# Antibody replacements against a DivIVA domain protein

The target is a DivIVA domain protein from Streptosporangiaceae.

Target (residues unprefixed): MFRPARFGMGYHEDEVDAFLDRVVATLRGTAEHPLTAQDVRDAMFTTVVLRTGYAIDEVDALLAEIAGLLERHGTPPCRQAVKRA

Starting Fv (heavy chain H:, light chain L:, each numbered sequentially): VH: EVQLVESGGDLVKPGGSLKLSCAASGFTFSDYDMSWVRQTPDKRLEWVATIDSDGSYTYYPDTVKGRFTISRDNAKNTLYLQMSSLKSEDTAMYYCTREGEYGSDLDGVIAYWGQGTSVTVSS VL: NIMMTQSPSSLAVSAGEKVTMNCKSSQSASLQRLLQKYLAWYQQKPGQSPKLLIYWVSNRYSGVPDRFTGSGSGTDFTLTISSVQTEDLAVYYCHQVISYYPHTFGGGTKLEIK

Backbone model:
Amino acid sequence: MFRPARFGMGYHEDEVDAFLDRVVATLRGTAEHPLTAQDVRDAMFTTVVLRTGYAIDEVDALLAEIAGLLERHGTPPCRQAVKRA
Amino acid sequence: EVQLVESGGDLVKPGGSLKLSCAASGFTFSDYDMSWVRQTPDKRLEWVATIDSDGSYTYYPDTVKGRFTISRDNAKNTLYLQMSSLKSEDTAMYYCTREGEYGSDLDGVIAYWGQGTSVTVSS
Amino acid sequence: NIMMTQSPSSLAVSAGEKVTMNCKSSQSASLQRLLQKYLAWYQQKPGQSPKLLIYWVSNRYSGVPDRFTGSGSGTDFTLTISSVQTEDLAVYYCHQVISYYPHTFGGGTKLEIK
């Protein structure tokens, strides 16, 4: 997914991966707790130095694009909640 | 077996209105999101509208938003597309489509297409 | 919004030949890597409605022959027919599929059999 941050500080890979799974579910309308643009901007991840992490600049750039997408189109409603009605 | 049969296509003048219908059979209609996709004379495919399984949410591209309304009657197993303010650019074959099951690997993917109904907008 | 560009626009081959056609997304590389798996291919034979061929980049839909192979990642995707049959005469479309956002079909690749 992202360039490894081998010689510097990087984001914890599992935390980023879990958050991005929530982003994809949000964009598809299948998230029970959809993320807003602000939720994406406020996302925080543990940084790592002595082990492999994701390049901070690449993760931040992607999250900024996703936040912009969610601002433009709005957070999709959860389709599961709609089907209960 | 899944069947989707469109009807209501016609020749109309610019600015006119037309309502398309799609009769669905061979599946539990109320379980599935449905869409309209059109094919223009140059053979391009364009998504036109999506409606969720109980009709609570509808989605449109900017090209038709405000002019087209997708609706469904789950008691009659029928999908509709109300078109108004028609333009020559709306000339196309209109397909009724069933989206894949909510949450599955096929969600959003169009496995079933009707035969299409032809709409021509010409002066 | 996403543009899907297909190439070539048309090609003609003899039965039994291998065919490769391409689909390229205009989405940014970062966002496309996140969403890349939501790509499908459709086949439309003359006088017929489109039919689903491939979903999730490389998964053949039920009943699709093994000669059809989808592949790709990022912004670049490929449909390959390993040994073209006469019934494969069709236009092939790629499609990026995200339920709540505008989604687009490619312009199509027309396959003809010499």

All structures and binding effects here are computed predictions, not measurements.

## H:Asp31 to Gln, L:Tyr101 to Asp

What happens when CDR-H1 loses a charge and CDR-L3 gains one?

This round is predicted to impair binding, so the parent sequence, the best design so far, stays unchanged. H:Asp31 has no steady contact, while L:Tyr101 grazes His73 and Pro76. The variant cannot be placed reliably, leaving the cause unclear.

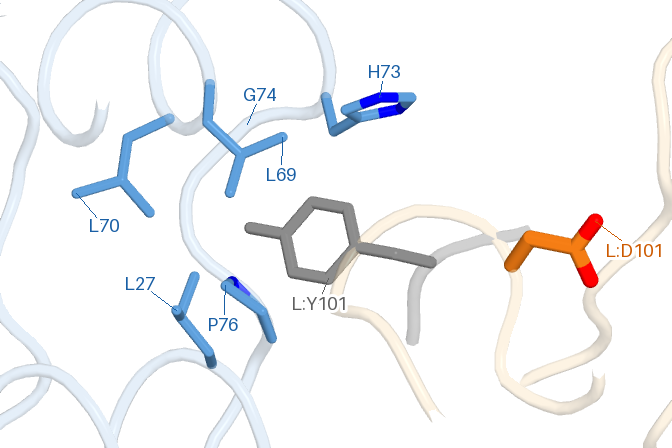
L:Tyr101 to Asp near His73 and Pro76, overlaid on the parent's pose, with the old side chain gray, the new orange and the target blue. In every panel, a dashed line is a polar contact in that particular model; the text goes by what most predictions agree on, which may be fewer bonds.

## H:Ser53 to Gln, L:Ser30 to Leu

Do larger side chains in CDR-H2 and CDR-L1 matter?

Predicted binding is about the same, and neither is kept. H:Gln53 brushes Gln80 and Val82, where serine made no lasting contact. L:Leu30 retains serine's packing on Leu62 and adds Phe2 and Glu58, without evident benefit.

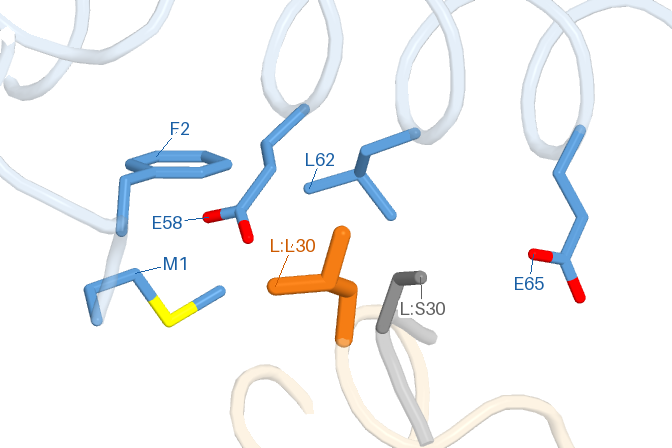
L:Ser30 to Leu beside Phe2, Glu58 and Leu62.

## H:Ser56 to Phe, L:Tyr101 to Val

What if CDR-H2 gains a ring and CDR-L3 loses one?

The pair is predicted to leave binding much as it was, and is dropped. H:56 stays clear of the target, and L:Val101 gives up tyrosine's faint contacts, suggesting that ring is dispensable.

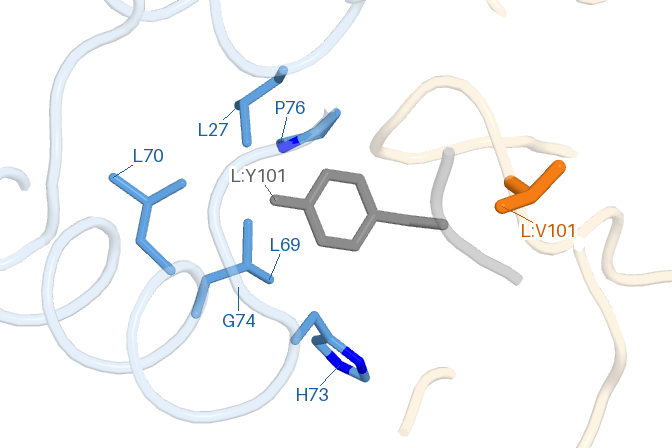
L:Tyr101 to Val near His73 and Pro76.

## H:Ser56 to Tyr, H:Tyr57 to Ala

How does shifting a tyrosine along CDR-H2 fare?

No real change in binding is predicted, and the parent sequence stands. H:Tyr56, like serine, finds no partner. Alanine only skims Pro77, against which H:Tyr57 packed, so that packing seems to contribute little.

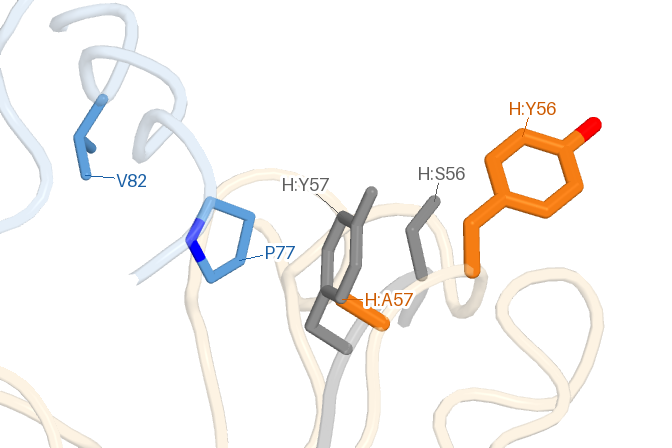
H:Ser56 to Tyr and H:Tyr57 to Ala near Pro77 and Val82.

## H:Asp54 to Gly, H:Tyr59 to Asp

And moving an aspartate within CDR-H2?

Modelled binding holds level, so both are set aside. H:Gly54 loses aspartate's glancing contact with Lys83. H:Asp59 trades tyrosine's light touch on Pro77 for a hydrogen bond to His73, perhaps worth little because water competes for such bonds.

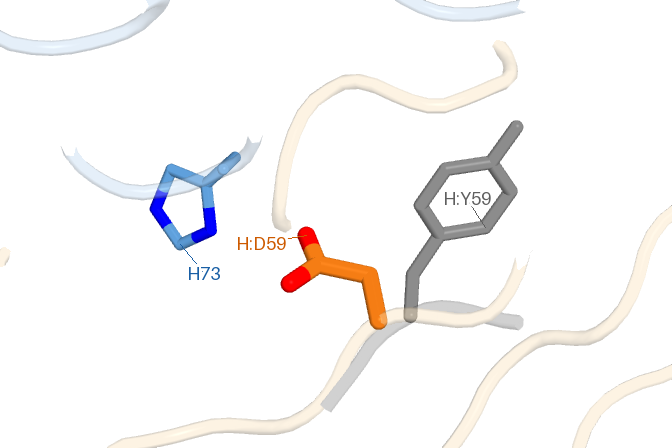
H:Tyr59 to Asp beside His73, with the old binder overlaid on the new pose.

## H:Tyr102 to Arg, L:Leu35 to Ile

What comes of a positive charge in CDR-H3 and a leucine isomer in CDR-L1?

They are predicted to make little difference to binding and are not retained. H:Tyr102 lies against Thr30, Arg79 and Gln80. Arginine keeps the Gln80 packing and sits near the like-charged Arg79, apparently tolerably. L:Ile35 loses leucine's marginal touch on Leu27.

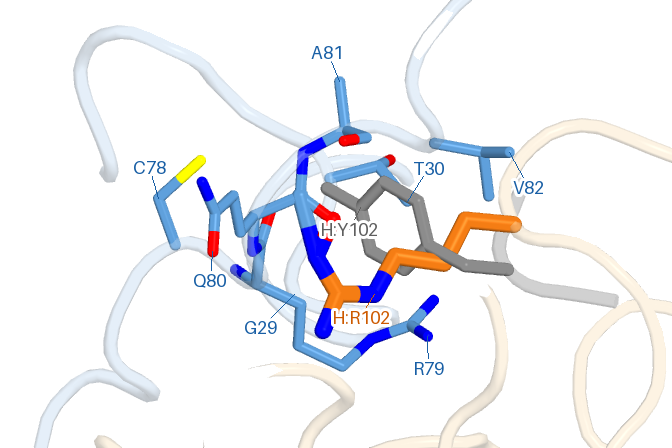
H:Tyr102 to Arg near Thr30, Arg79 and Gln80.

## L:Ser28 to Lys, L:Tyr101 to Phe

What about lysine in CDR-L1 with one hydroxyl fewer in CDR-L3?

Binding is expected to stay similar, and the parent sequence remains. L:Lys28 turns serine's hydrogen bond to Glu65 into a salt bridge with packing, while L:Phe101 just reaches His73. Either polar partner seems to serve Glu65.

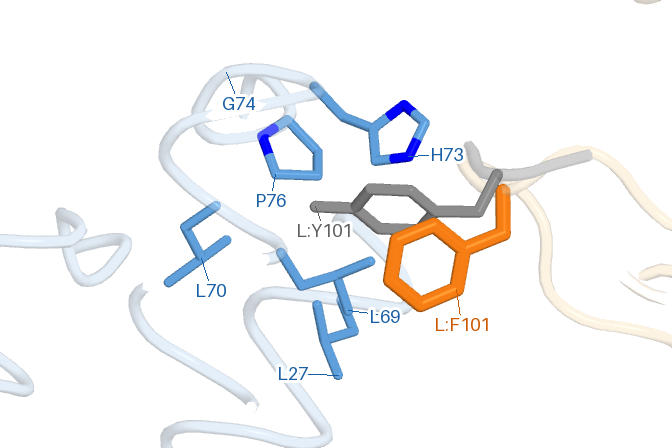
L:Tyr101 to Phe near His73 and Pro76.

## L:Leu34 to Asp

What does an acid do at this CDR-L1 position?

The replacement is predicted to impair binding and is discarded. Leucine nestles against Met1 and the helical Leu20 and Val24. The variant yields no dependable pose, probably because a carboxylate would shed water against this greasy patch without finding a partner.

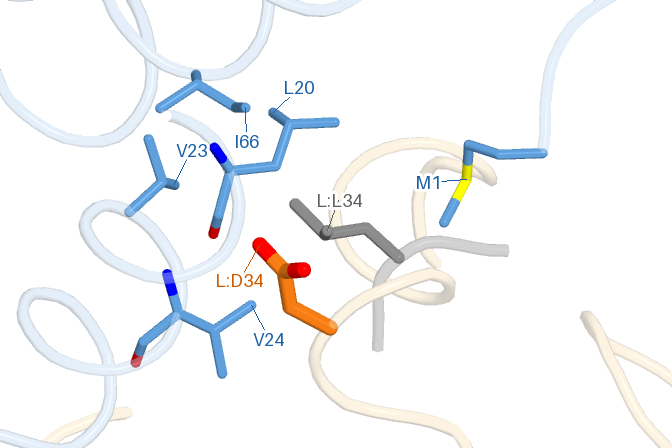
L:Leu34 to Asp near Met1, Leu20 and Val24, overlaid on the parent's pose.

## H:Asp52 to Asn, L:Leu34 to Pro

How does proline fare there, alongside an amide in CDR-H2?

Impaired binding is predicted, and the pair is rejected. No trustworthy pose emerges. Since H:Asp52 has no stable contact, the likelier cause is proline, which lacks leucine's reach toward Leu20 and Val24 and constrains the loop.

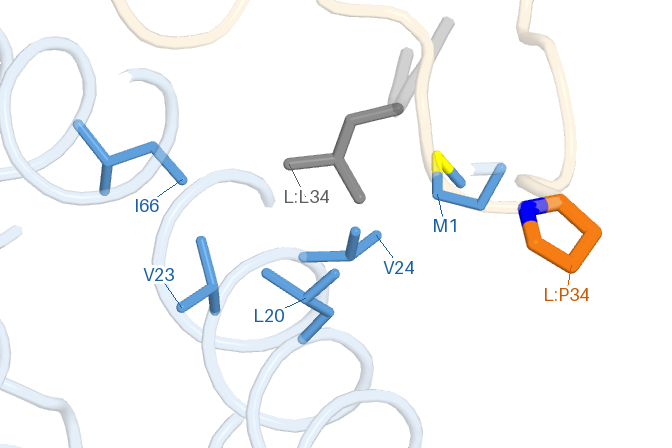
L:Leu34 to Pro near Leu20 and Val24, overlaid on the parent's pose.

## H:Ser104 to Tyr, L:Tyr100 to Glu

What if CDR-H3 gains a tyrosine while CDR-L3 exchanges one for an acid?

This round is predicted to impair binding severely and goes no further. H:Ser104 makes no steady contact, whereas L:Tyr100 rests against Arg28, Pro76 and Arg79. The variant's placement is uncertain. Glutamate might seem suited to arginines, but losing the broad ring plausibly costs more, though the new heavy-chain bulk could also interfere.

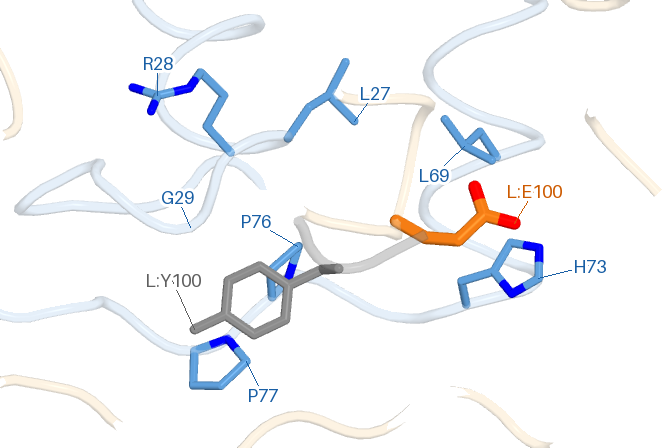
L:Tyr100 to Glu near Arg28 and Pro76.

## H:Asp52 to Gln

Does a longer, neutral side chain matter here in CDR-H2?

Predicted binding scarcely moves, so aspartate stays. Glutamine reaches Arg79, which aspartate did not hold. Hydrogen bonds appear elsewhere, but L:Leu31 leaves Leu62, and the changes may cancel.

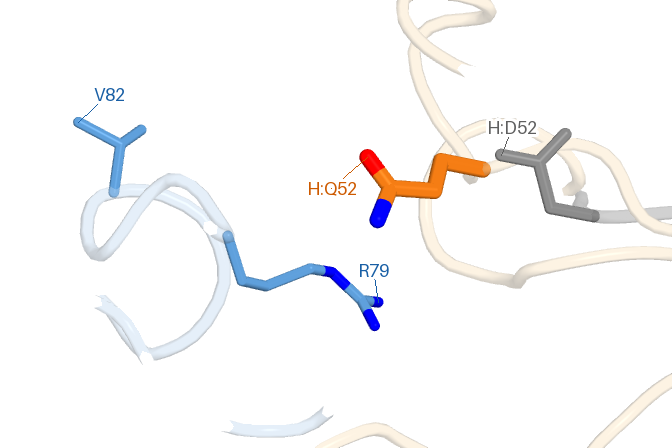
H:Asp52 to Gln near Arg79 and Val82.

## H:Tyr102 to Leu, L:Pro102 to Glu

What follows from leucine in CDR-H3 and glutamate in CDR-L3?

Together they are predicted to improve binding, and both enter the parent sequence. H:Leu102 keeps Arg79 and Gln80 but loses Thr30, and L:Glu102 only grazes His73, where proline packed. L:Val97 newly meets Arg28. These contacts do not readily explain the gain.

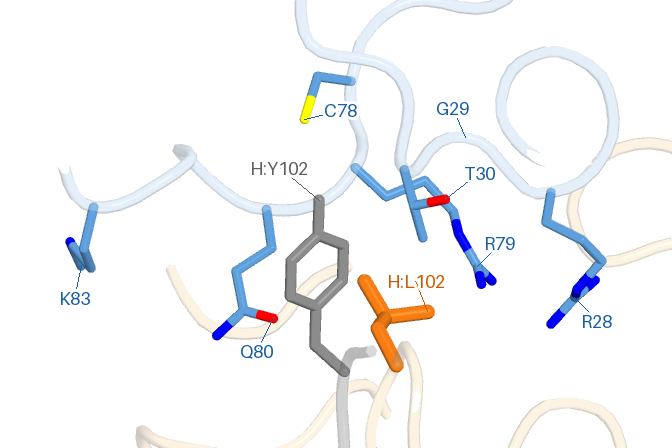
H:Tyr102 to Leu near Thr30, Arg79 and Gln80.

## H:Asp52 to Gln, H:Asp107 to Glu

What does lengthening aspartates in CDR-H2 and CDR-H3 do?

The combination is predicted to impair binding and is dropped. H:52 remains marginal near Arg79, and H:Glu107 preserves the salt bridge to Arg28, but L:Val97 loses that arginine. As H:Gln52 was harmless earlier, glutamate's extra length is the likelier culprit.

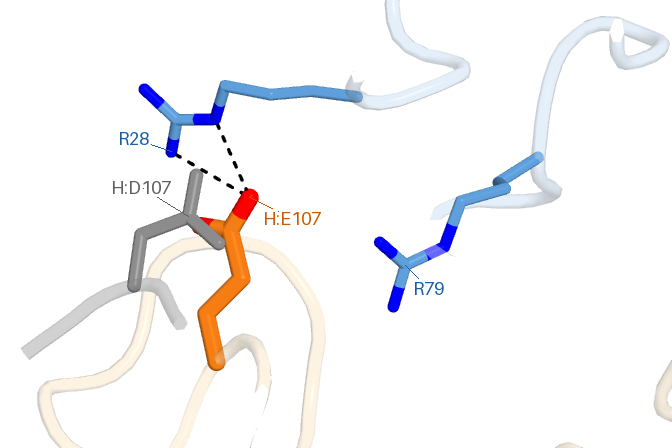
H:Asp107 to Glu beside Arg28 and Arg79.

## L:Glu102 to Leu

How does a nonpolar side chain fare at this CDR-L3 position?

Leucine is predicted to improve binding and is carried forward. It packs against His73, which glutamate hardly reached, suggesting that the ring favors a hydrophobic neighbor. L:Gln27 also gains a hydrogen bond to Glu65, and L:Ser99 one to the Leu27 backbone.

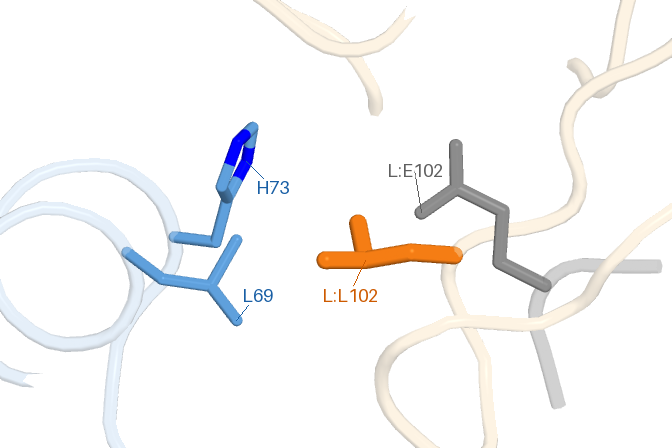
L:Glu102 to Leu beside Leu69 and His73.

## H:Leu102 to Tyr, L:Leu39 to Phe

What if tyrosine returns to CDR-H3, with phenylalanine in CDR-L1?

Binding is predicted to be essentially unchanged, and neither is adopted. Tyrosine adds Ala81 and Val82 to leucine's current contacts, Thr30 and Arg79, while L:39 stays off the target. Losing the hydrogen bonds of L:Gln27 and L:Ser99 may offset the wider packing.

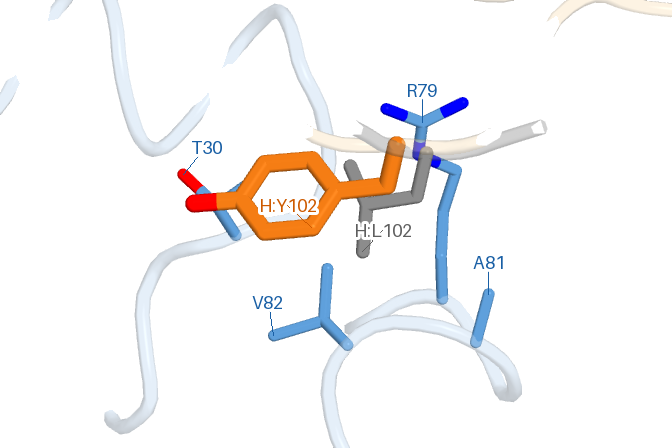
H:Leu102 to Tyr beside Thr30, Arg79, Ala81 and Val82.

## H:Leu102 to Tyr, L:Ser99 to Gly

And the same tyrosine with glycine in CDR-L3?

This pairing is predicted to impair binding, so the parent sequence stays. Tyrosine adds Ala81. L:Gly99 bonds to Arg28 through its backbone, but both L:99 and L:Tyr100 lose their hydrogen bonds to the Leu27 backbone. Tyrosine seemed tolerable before, so glycine may be loosening the loop.

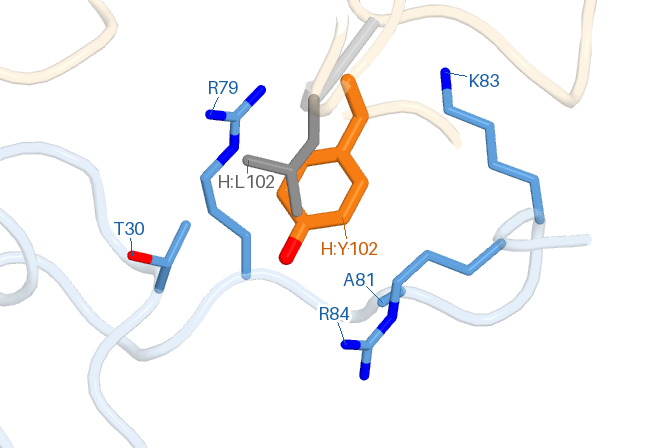
H:Leu102 to Tyr near Thr30, Arg79 and Ala81.

## L:Gln27 to Asn, L:Ser99 to Val

What do a shorter amide in CDR-L1 and a branched residue in CDR-L3 bring?

The prediction is improved binding, and both are kept. Each gives up a hydrogen bond: L:Asn27 merely brushes Glu65, and L:Val99 lightly touches Leu27, Arg28, His73 and Pro76. However, the backbones of L:Val97 and L:Ile98 now bond to Arg28. Valine may steady the loop, though its effect is not isolated.

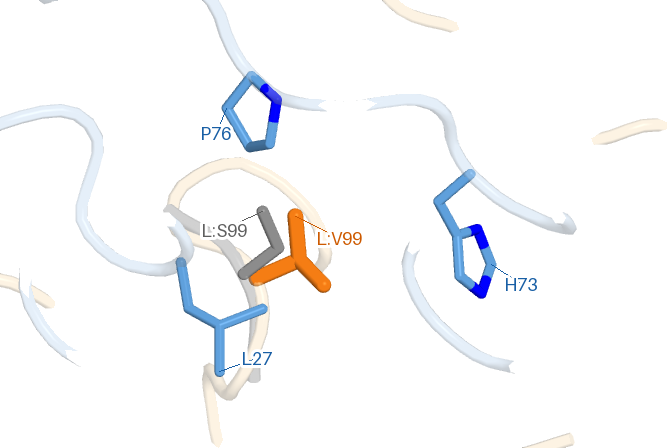
L:Ser99 to Val near Leu27, His73 and Pro76.

## L:Leu39 to Phe, L:Ile98 to Asn

How does the CDR-L1 phenylalanine fare with asparagine in CDR-L3?

These replacements are predicted to improve binding and join the parent sequence. L:39 still has no steady contact. L:Asn98 packs on Leu69, whereas isoleucine bonded to Arg28 through its backbone, and L:Leu35 shifts from Val24 to Leu27. The loops may settle differently, but neither replacement can be credited alone.

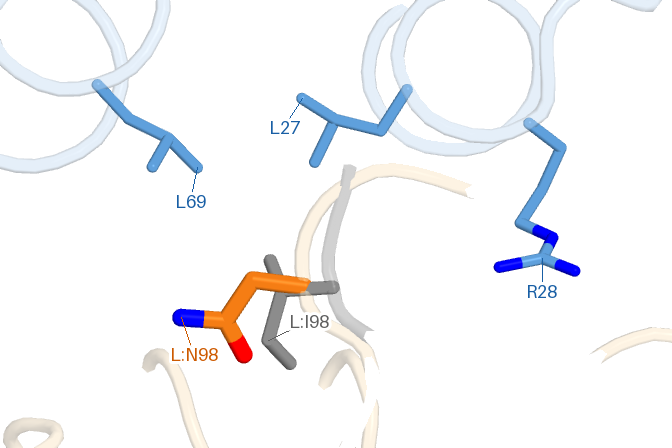
L:Ile98 to Asn near Leu27, Arg28 and Leu69.

## The resulting design

The best design carries H:Leu102, L:Asn27, L:Phe39, L:Asn98, L:Val99 and L:Leu102. It is predicted to bind far better than the start, with a confidently modelled interface.

Its sequence: VH: EVQLVESGGDLVKPGGSLKLSCAASGFTFSDYDMSWVRQTPDKRLEWVATIDSDGSYTYYPDTVKGRFTISRDNAKNTLYLQMSSLKSEDTAMYYCTREGELGSDLDGVIAYWGQGTSVTVSS VL: NIMMTQSPSSLAVSAGEKVTMNCKSSNSASLQRLLQKYFAWYQQKPGQSPKLLIYWVSNRYSGVPDRFTGSGSGTDFTLTISSVQTEDLAVYYCHQVNVYYLHTFGGGTKLEIK

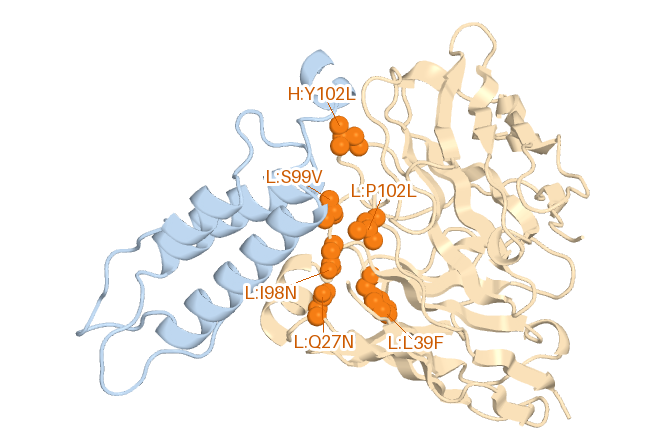
The whole final complex, with the target pale blue, the binder pale orange and the changed side chains as orange spheres.

## What does this target want from a binder?

The predictions favor hydrophobic cover for its helices: L:Leu34 on Leu20 and Val24, L:Leu31 on Leu62, L:Leu35 on Leu27 and L:Leu102 on His73. L:Asn98 and L:Val99 lie against Leu69. The aromatic L:Tyr100 spans Arg28, Gly29, Pro76 and Arg79 while bonding backbone to backbone with Leu27.

Acids meet the target's arginines in the final model: H:Asp107 pairs with Arg28 and Arg79, H:Asp33 with Arg79, and H:Asp31 with Arg84. Glu65 accepts a polar partner at L:28, and H:102 accommodates leucine or tyrosine.

The predictions argue against aspartate at L:34. Less certainly, since these came in pairs, they also disfavor proline there, acids at L:100 or L:101, glycine at L:99 and glutamate at H:107. Extra contacts from CDR-H2 bring no evident predicted gain.